Q: What is this target, and where on it does the binder sit? Here are the two starting chains.
Target, a germin-like protein from land plants: MALLQYPPGTVNPPHTHPRGTELLFIIEGTLEVGLVDTTNKLFTNVLYKGDIFAFPKGLVHFQINNDKYQTVTALAAFSSSNAGLVRLPNTLFNSSAPISDEVLEISFGVSGDVVKALRAQFA
Starting binder, a nanobody: EVQLVESGGGLVQAGESLRLSCAASGSVSEDSAFGWYRQPPGKQREGVAAITPEGATIYAESVKGRFAISKANAKNTVYLQMNSLRPEDTAVYYCKVWLLIGSYWGQGTQVTVSS

The two are predicted to dock like this:
Amino acid sequence: MALLQYPPGTVNPPHTHPRGTELLFIIEGTLEVGLVDTTNKLFTNVLYKGDIFAFPKGLVHFQINNDKYQTVTALAAFSSSNAGLVRLPNTLFNSSAPISDEVLEISFGVSGDVVKALRAQFA
Amino acid sequence: EVQLVESGGGLVQAGESLRLSCAASGSVSEDSAFGWYRQPPGKQREGVAAITPEGATIYAESVKGRFAISKANAKNTVYLQMNSLRPEDTAVYYCKVWLLIGSYWGQGTQVTVSS
């Protein structure tokens, strides 16, 4: 079980926990969460103090604190001590051995200049 | 479609126990997470407990050590064992399921704890 804090205006970017379902309990503040299912449907919810949300194992999800001044405090419980973490932006643009420009350009349908700019955000 | 039916509510004295059941029907899988919420009179609905498909649990601080959530996978049924009940536990208790493609609520069951 972990205590989490989301400072004002921050996002926990799209990520997965490949081996564990996450339960999130809001202790203080208001947190927006999102989940993308295997049909590419986005589900969003605004969680208030006392709300619980479950992020199914392996699904892409994120959290954002839209508040300008208040930190959100939450408890997280994972179904595995080794749930894993894949942060999609970091994996795509800052892996230790880089994914090639060709793969990224074709995959996103963008020019090499865009790929370079994205990599620079994580360097 | 999913339906959730809560049962086991009622009127009890402080210090007694109750066990709530939530029976799920429809397109519910063993991979579903379940939770219990409650709405005290005149107050907002609040989370009480939740359980993952793999059995990990989380509890509101106010019920930790007194309430226990459990799951019978073969029956698609989730339980809330409520021990050492207090008047402040008086509320309508709701079951919730989180599926891969959304979430569903039950209709609620009333729990009243008299002093």

A: Germin-like proteins are plant relatives of germin that belong to the cupin family, named for its barrel-shaped fold; this chain may be just one domain. The site is mostly a nonpolar strand surface, with L23, F25, L35, F43, I52, F53, A54, L75 and A77, bordered by loop residues M1, T21, P56, K57, L59 and S79. Residues are counted straight along each chain, not by an antibody scheme.

Q: How does the starting binder meet that surface, and how far can the answers be trusted?

A: Its CDR2 covers much of the site. I58 reaches M1, L23, F25, L75 and A77, A50 sits on L23 and I52, T52 touches T21, L23 and S79, and E54 pairs with K57 and hydrogen-bonds to S79. From CDR3, W98 covers I52, F53 and A54, L100 meets P56 and L59, and I101 meets F43. In the framework, the Y37 side chain hydrogen-bonds to the backbone of I52, and G47 pairs backbone to backbone with G50. Both the structures and the outcomes here are computed, not measured, so every effect on binding is a prediction.

Q: Round 1 is I101→V, in CDR3. What happens?

A: The replacement is predicted to be tolerated, and the baseline stays as it is. I101 rests on the target's F43; V101 makes only slight contact with F43 and D37. Valine is a little smaller but just as nonpolar, which may be why so little changes.

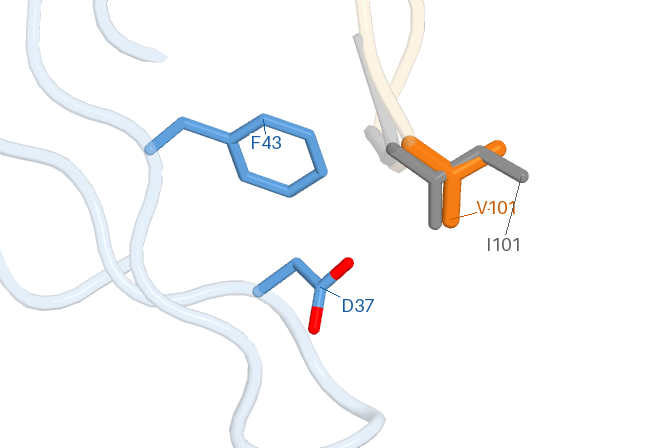
I101→V beside target residues D37 and F43, with the old side chain in gray, the new one in orange and the target's residues in blue. Each close-up shows one of several predicted models, with close polar atoms joined by dashes; the text follows the consensus of the predictions, so the two can differ.

Q: Round 2 moves one step back along CDR3, with L99→A. How does it fare?

A: It is tolerated, by the prediction, and the baseline is unchanged. Neither L99 nor A99 keeps a lasting contact with the target, so shortening this side chain takes nothing visible away from the interface.

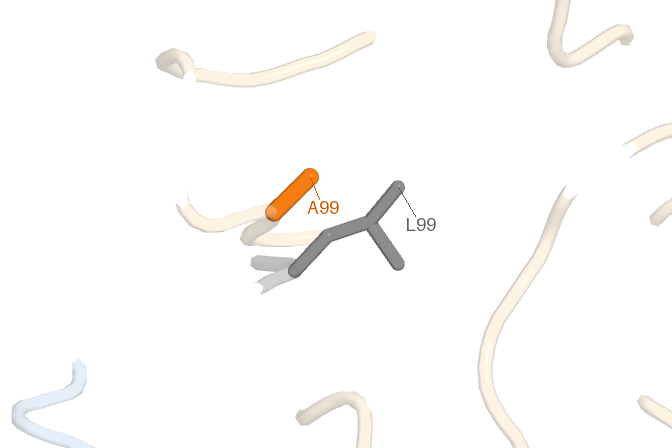
L99→A, with no target residue close enough to be drawn.

Q: Round 3 turns to CDR1, with A33→V. What is the effect?

A: This one is predicted to be advantageous, so V33 joins the baseline. A33 only grazes the target's A54, while V33 sits firmly against it. The likely reason is the larger nonpolar side chain, which covers more of a nonpolar neighbor. The gain comes even though E54 loses its hydrogen bond to S79.

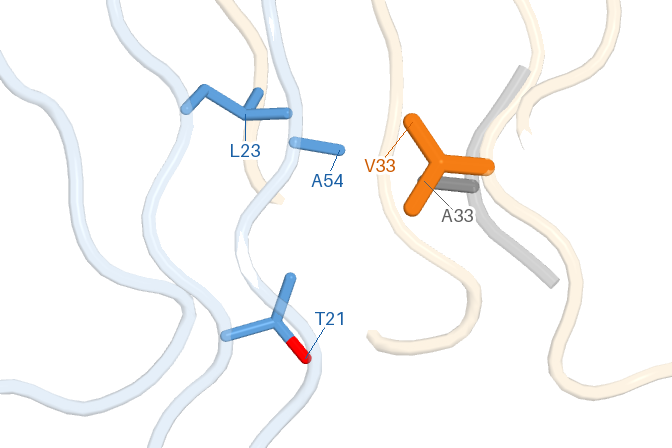
A33→V with target residues T21, L23 and A54.

Q: Round 4 makes two replacements on the V33 baseline: I58→M in CDR2 and I101→M in CDR3. What do they do together?

A: Together they are predicted to be strongly damaging, and neither is kept. In the baseline I58 lies against L23, F25, L75 and A77, and I101 against F43. With both methionines the model cannot place the complex reliably, so there are no new contacts to read. Methionine is also nonpolar, so lost greasiness is not an obvious cause, and the pair doesn't show which change matters more.

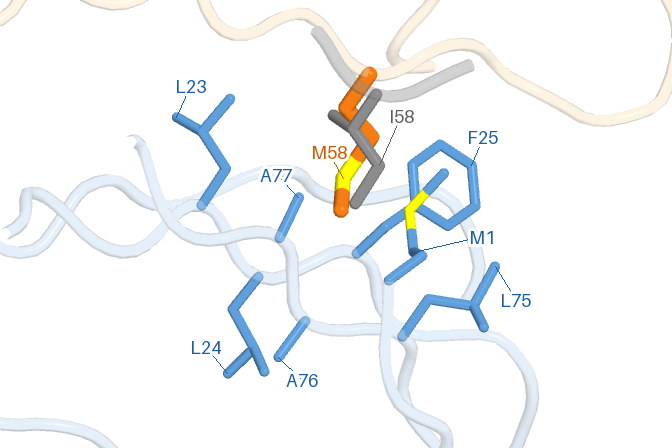
I58→M with target residues including M1, L23, F25, L75 and A77.

Q: Round 5 pairs T52→N in CDR2 with G102→F in CDR3. What is the result?

A: The pair is predicted to be damaging, and the baseline holds. T52 touches T21, L23 and S79. N52 stays on T21 and L23 and its side chain hydrogen-bonds to the backbone of T21, but it leaves S79. Position 102 has no lasting target contact as glycine or as phenylalanine. Several neighbors even gain contacts: V33 on L23, P53 on T21 and A56 on F78. The contacts therefore don't explain the loss, and it can't be assigned to either replacement.

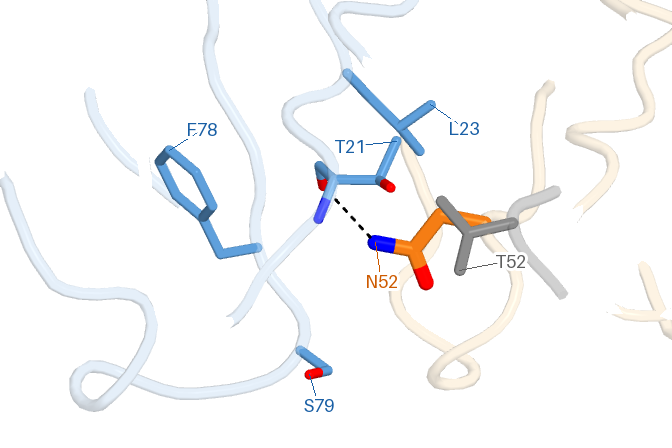
T52→N with target residues T21, L23, F78 and S79.

Q: Round 6 is I58→L, by itself. How does leucine do there?

A: It is strongly damaging, according to the prediction, so I58 stays. L58 still meets L23, F25 and A77 but loses L75, and a regained salt bridge between E54 and the target's K57 doesn't make up for it. Leucine matches isoleucine in size and polarity, which suggests that the side chain's shape matters here.

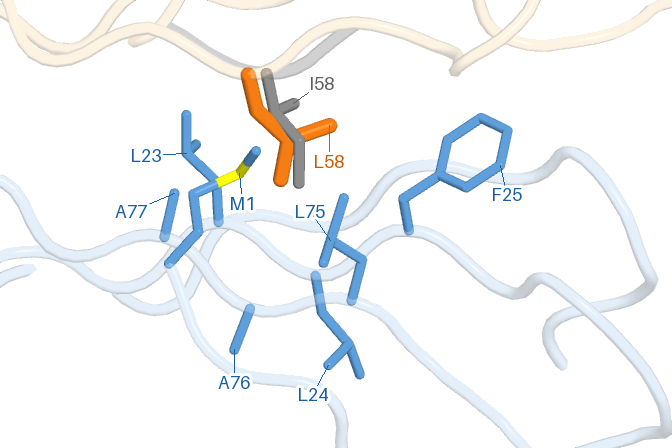
I58→L with target residues including L23, F25, L75 and A77.

Q: Round 7 stays at the same position, with I58→T. What now?

A: Again the prediction is strongly damaging, and the baseline is kept. The contacts of I58 with L23, F25, L75 and A77 have no readable replacement, because the model has no reliable placement for this version. Threonine is branched like isoleucine but smaller and more polar, so it probably suits these nonpolar neighbors less well.

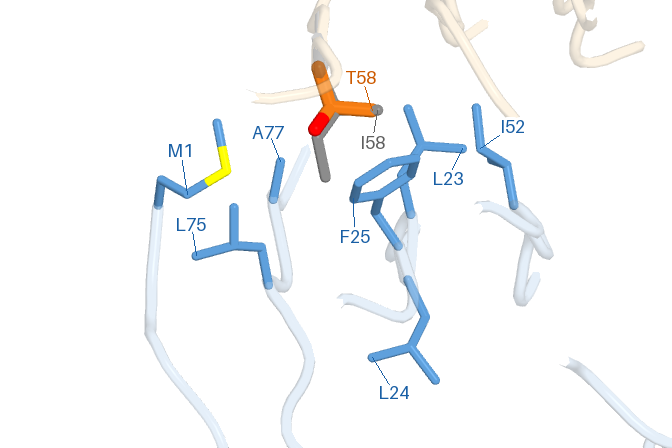
I58→T with target residues including L23, F25, L75 and A77.

Q: Round 8 changes two neighbors in CDR3, L100→G and I101→V. What do they do?

A: As a pair they are predicted to be advantageous, and both join V33 in the baseline. L100 has only marginal contact with F43, P56 and L59, and G100 keeps just a trace of it, at P56. Next to it, I101 rests on F43, while V101 rests on both F43 and L35. Removing a bulky side chain that contributes little may let its neighbor settle better. I101→V alone is merely tolerated in round 1, but that was before V33, so the credit stays with the pair.

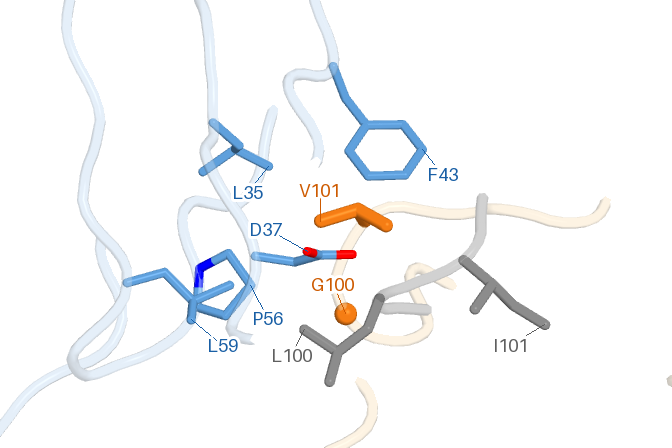
L100→G/I101→V with target residues L35, D37, F43, P56 and L59, the old binder laid onto the new pose.

Q: On the baseline with V33, G100 and V101, round 9 combines V28→I in CDR1 with L99→Q in CDR3. What follows?

A: Both are tolerated in the prediction, and neither is carried forward. No lasting target contact exists at position 28 or 99, before or after. That fits the flat result, even though glutamine is far more polar than leucine.

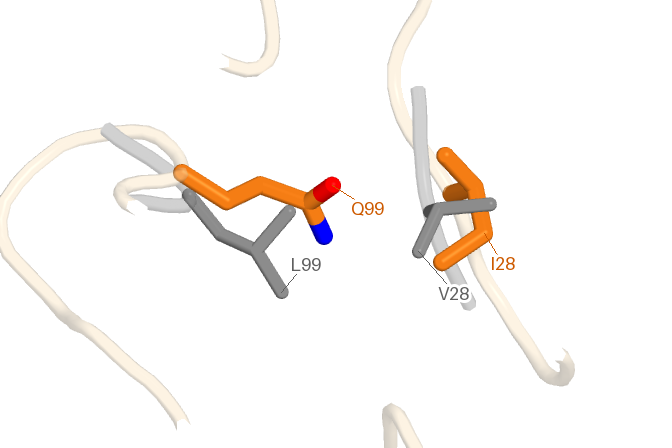
V28→I/L99→Q, with no target residue close enough to be drawn.

Q: Round 10 makes two CDR2 replacements, E54→N and T57→W. How do they score?

A: They are predicted to be damaging together, so the baseline stands. N54 stays against S79, as E54 does, but gives up the negative charge. T57 has slight contact with M1, L23 and A77, whereas W57 settles on M1. Meanwhile I58 loses its contact with A76. The bulky tryptophan may disturb that neighbor, but the pair leaves the blame undivided.

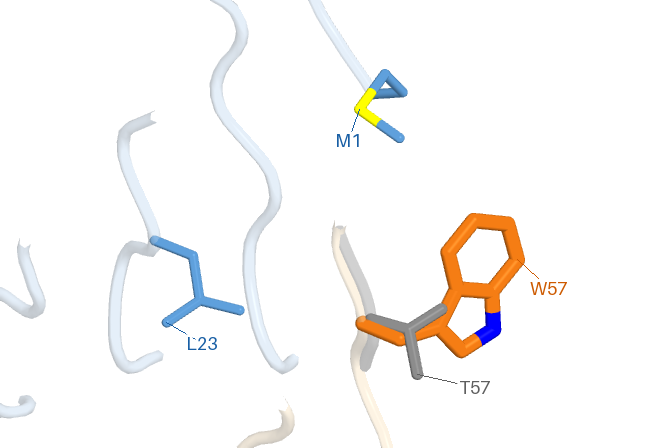
T57→W with target residues M1 and L23.

Q: Round 11 joins V28→I in CDR1 to P53→G in CDR2. What is the outcome?

A: The pair is expected to be tolerated, with no change to the baseline. Neither position has a lasting target contact in the baseline, and neither gains one. E54 does form a salt bridge with K57 in this model, yet that brings no predicted improvement.

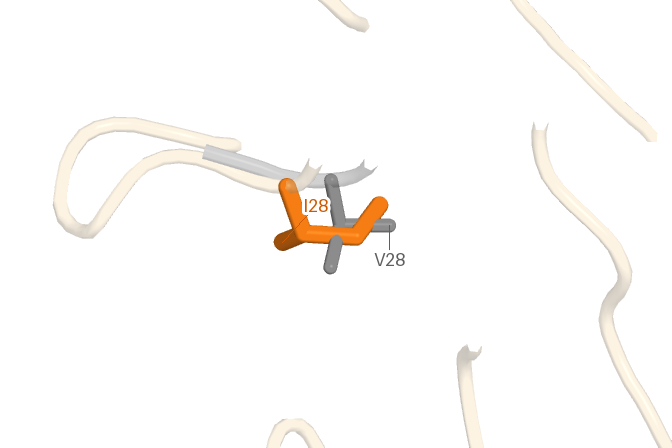
V28→I, with no target residue close enough to be drawn.

Q: Round 12 puts aspartate at two CDR2 positions, A50→D and E54→D. What happens?

A: The prediction is strongly damaging, and the baseline is retained. A50 sits against the nonpolar L23 and I52, and E54 against S79; with both aspartates the model finds no trustworthy placement. A charge set against L23 and I52 is a plausible cause, though this round doesn't separate it from the change at 54.

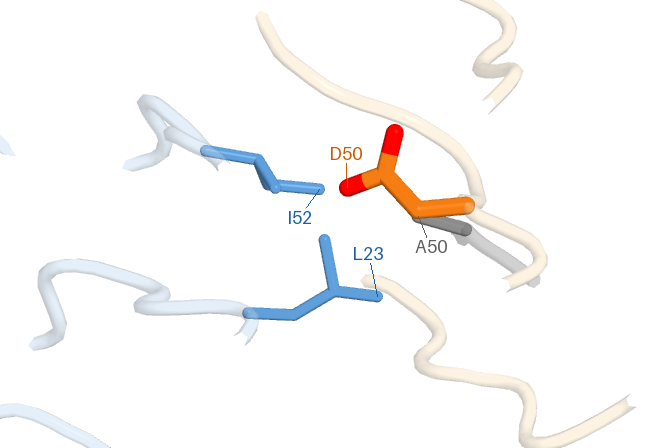
A50→D with target residues L23 and I52.

Q: Round 13 keeps E54→D but pairs it with V101→L in CDR3. How does that compare with the baseline?

A: It is damaging in the prediction, though less severely than round 12, and neither change is kept. D54 still touches S79. L101 holds L35 and F43 and adds D37, so the contacts look no poorer, and they don't explain the drop. Either replacement could be responsible.

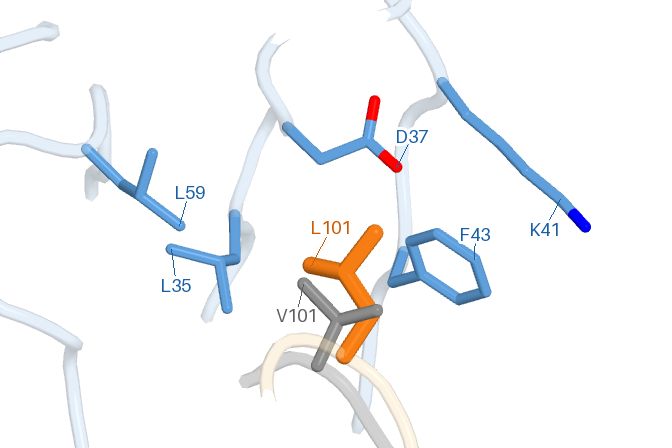
V101→L with target residues L35, D37, K41, F43 and L59.

Q: Round 14 is V28→I without a partner. What does it do?

A: Alone it is predicted to be tolerated, and V28 remains in the baseline. The position has no lasting target contact with either side chain, so one extra carbon has little to act on.

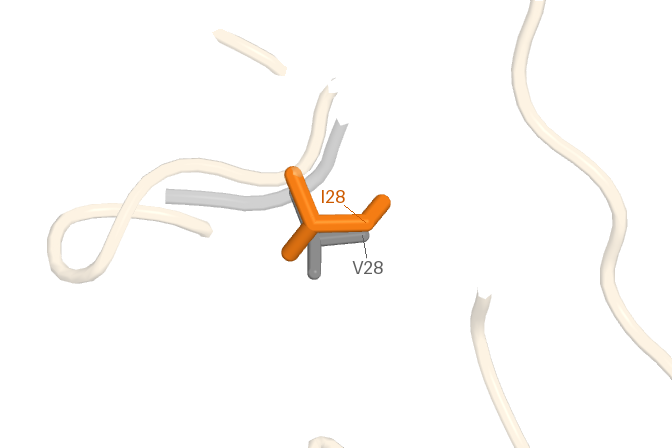
V28→I, with no target residue close enough to be drawn.

Q: Round 15 goes back to CDR2 with I58→A. What is the effect?

A: It is strongly damaging by prediction, and I58 stays. In this baseline I58 covers M1, L23, F25, L75 and A76; with A58 the model can't settle on a placement. Alanine is nonpolar but much smaller, so it probably leaves that surface poorly covered.

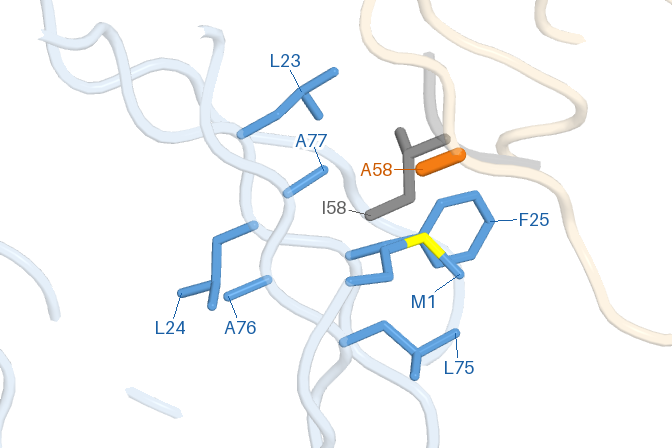
I58→A with target residues including M1, L23, F25, L75 and A76.

Q: Round 16 is D31→E, in CDR1. Any difference?

A: None of note: it is predicted to be tolerated, and the baseline doesn't move. Both side chains carry a negative charge, and neither has a lasting contact with the target.

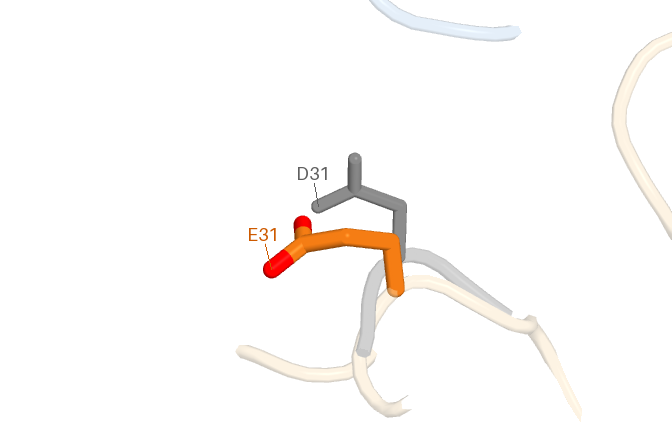
D31→E, with no target residue close enough to be drawn.

Q: Round 17 is T57→Q, in CDR2. How does it turn out?

A: Glutamine is predicted to be tolerated here, with T57 left in the baseline. Both side chains have the same slight contact with M1, L23 and A77, so the longer polar one changes little at the interface.

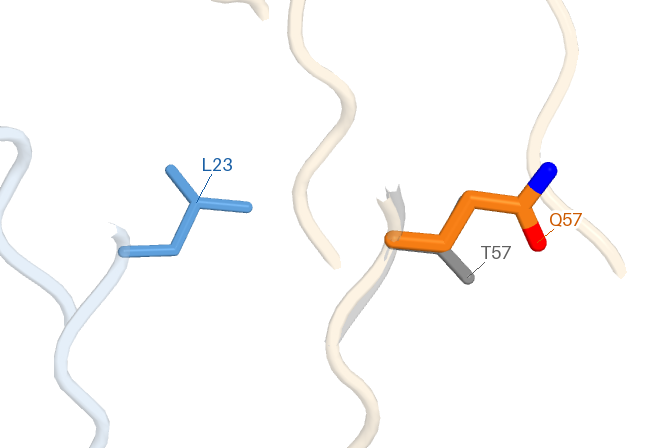
T57→Q with target residue L23.

Q: Round 18 combines T57→V in CDR2 with G100→W in CDR3. What comes of it?

A: The combination is predicted to be damaging, and the baseline remains. V57 keeps the slight contacts of T57. W100 gains a broad hold on D37, P56 and L59, but Y37 loses its contact with I52 and V101 loses L35. The large ring system may be crowding its neighbors, although the pairing leaves some doubt about T57→V.

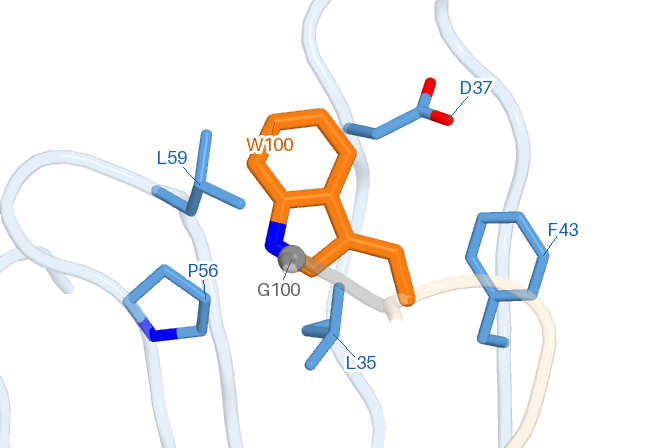
G100→W with target residues L35, D37, F43, P56 and L59.

Q: Which design stands as the best overall?

A: The one reached in round 8, carrying A33→V/L100→G/I101→V, is predicted to be far better than the starting binder, and its modeled interface is a confident one.
Best design: EVQLVESGGGLVQAGESLRLSCAASGSVSEDSVFGWYRQPPGKQREGVAAITPEGATIYAESVKGRFAISKANAKNTVYLQMNSLRPEDTAVYYCKVWLGVGSYWGQGTQVTVSS

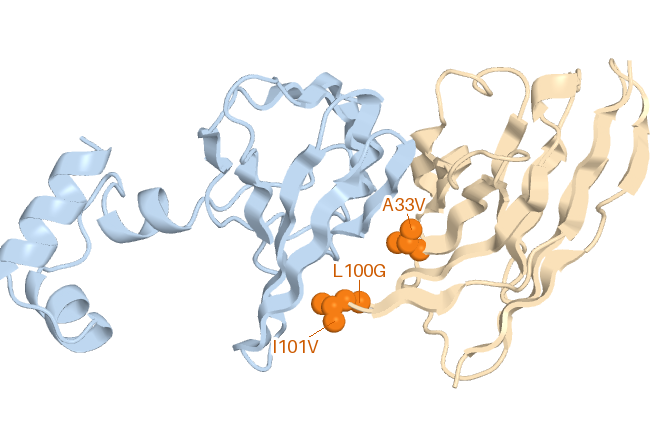
The whole final complex, with the target in pale blue, the binder in pale orange and the side chains that differ from the start as orange spheres.

Q: What does this target want from a binder, then?

A: The predictions favor a nonpolar core with a close fit. I58 is the clearest case: leucine, threonine and alanine each do great predicted harm alone, and methionine does so in a pair, so the position seems to need isoleucine's particular size, shape and nonpolar character. Around it, A50 suits L23 and I52 as a small nonpolar residue, and aspartate there belongs to a strongly damaging pair. W98 on I52, F53 and A54, Y37 on I52 and G47 on G50 are also part of the interface, but they are never replaced, so their importance is inferred from contacts alone.

At 33, valine is favored over alanine against A54. At 101, valine works beside L35 and F43, while leucine and methionine appear only in damaging pairs. At 100, glycine is favored together with V101, and tryptophan is best avoided, with some doubt because T57→V came with it. T52 and E54 are safer kept, since asparagine at 52 and asparagine or aspartate at 54 occur only in damaging pairs.

Positions 28, 31, 53 and 99 have little or no hold on the target in the final design, and the changes tried there are tolerated. Position 57 accepts glutamine, but tryptophan there comes with a predicted loss. The general caution is that an added contact is not a gain in itself: W100, L101 and N52 all make new ones in designs predicted to be worse.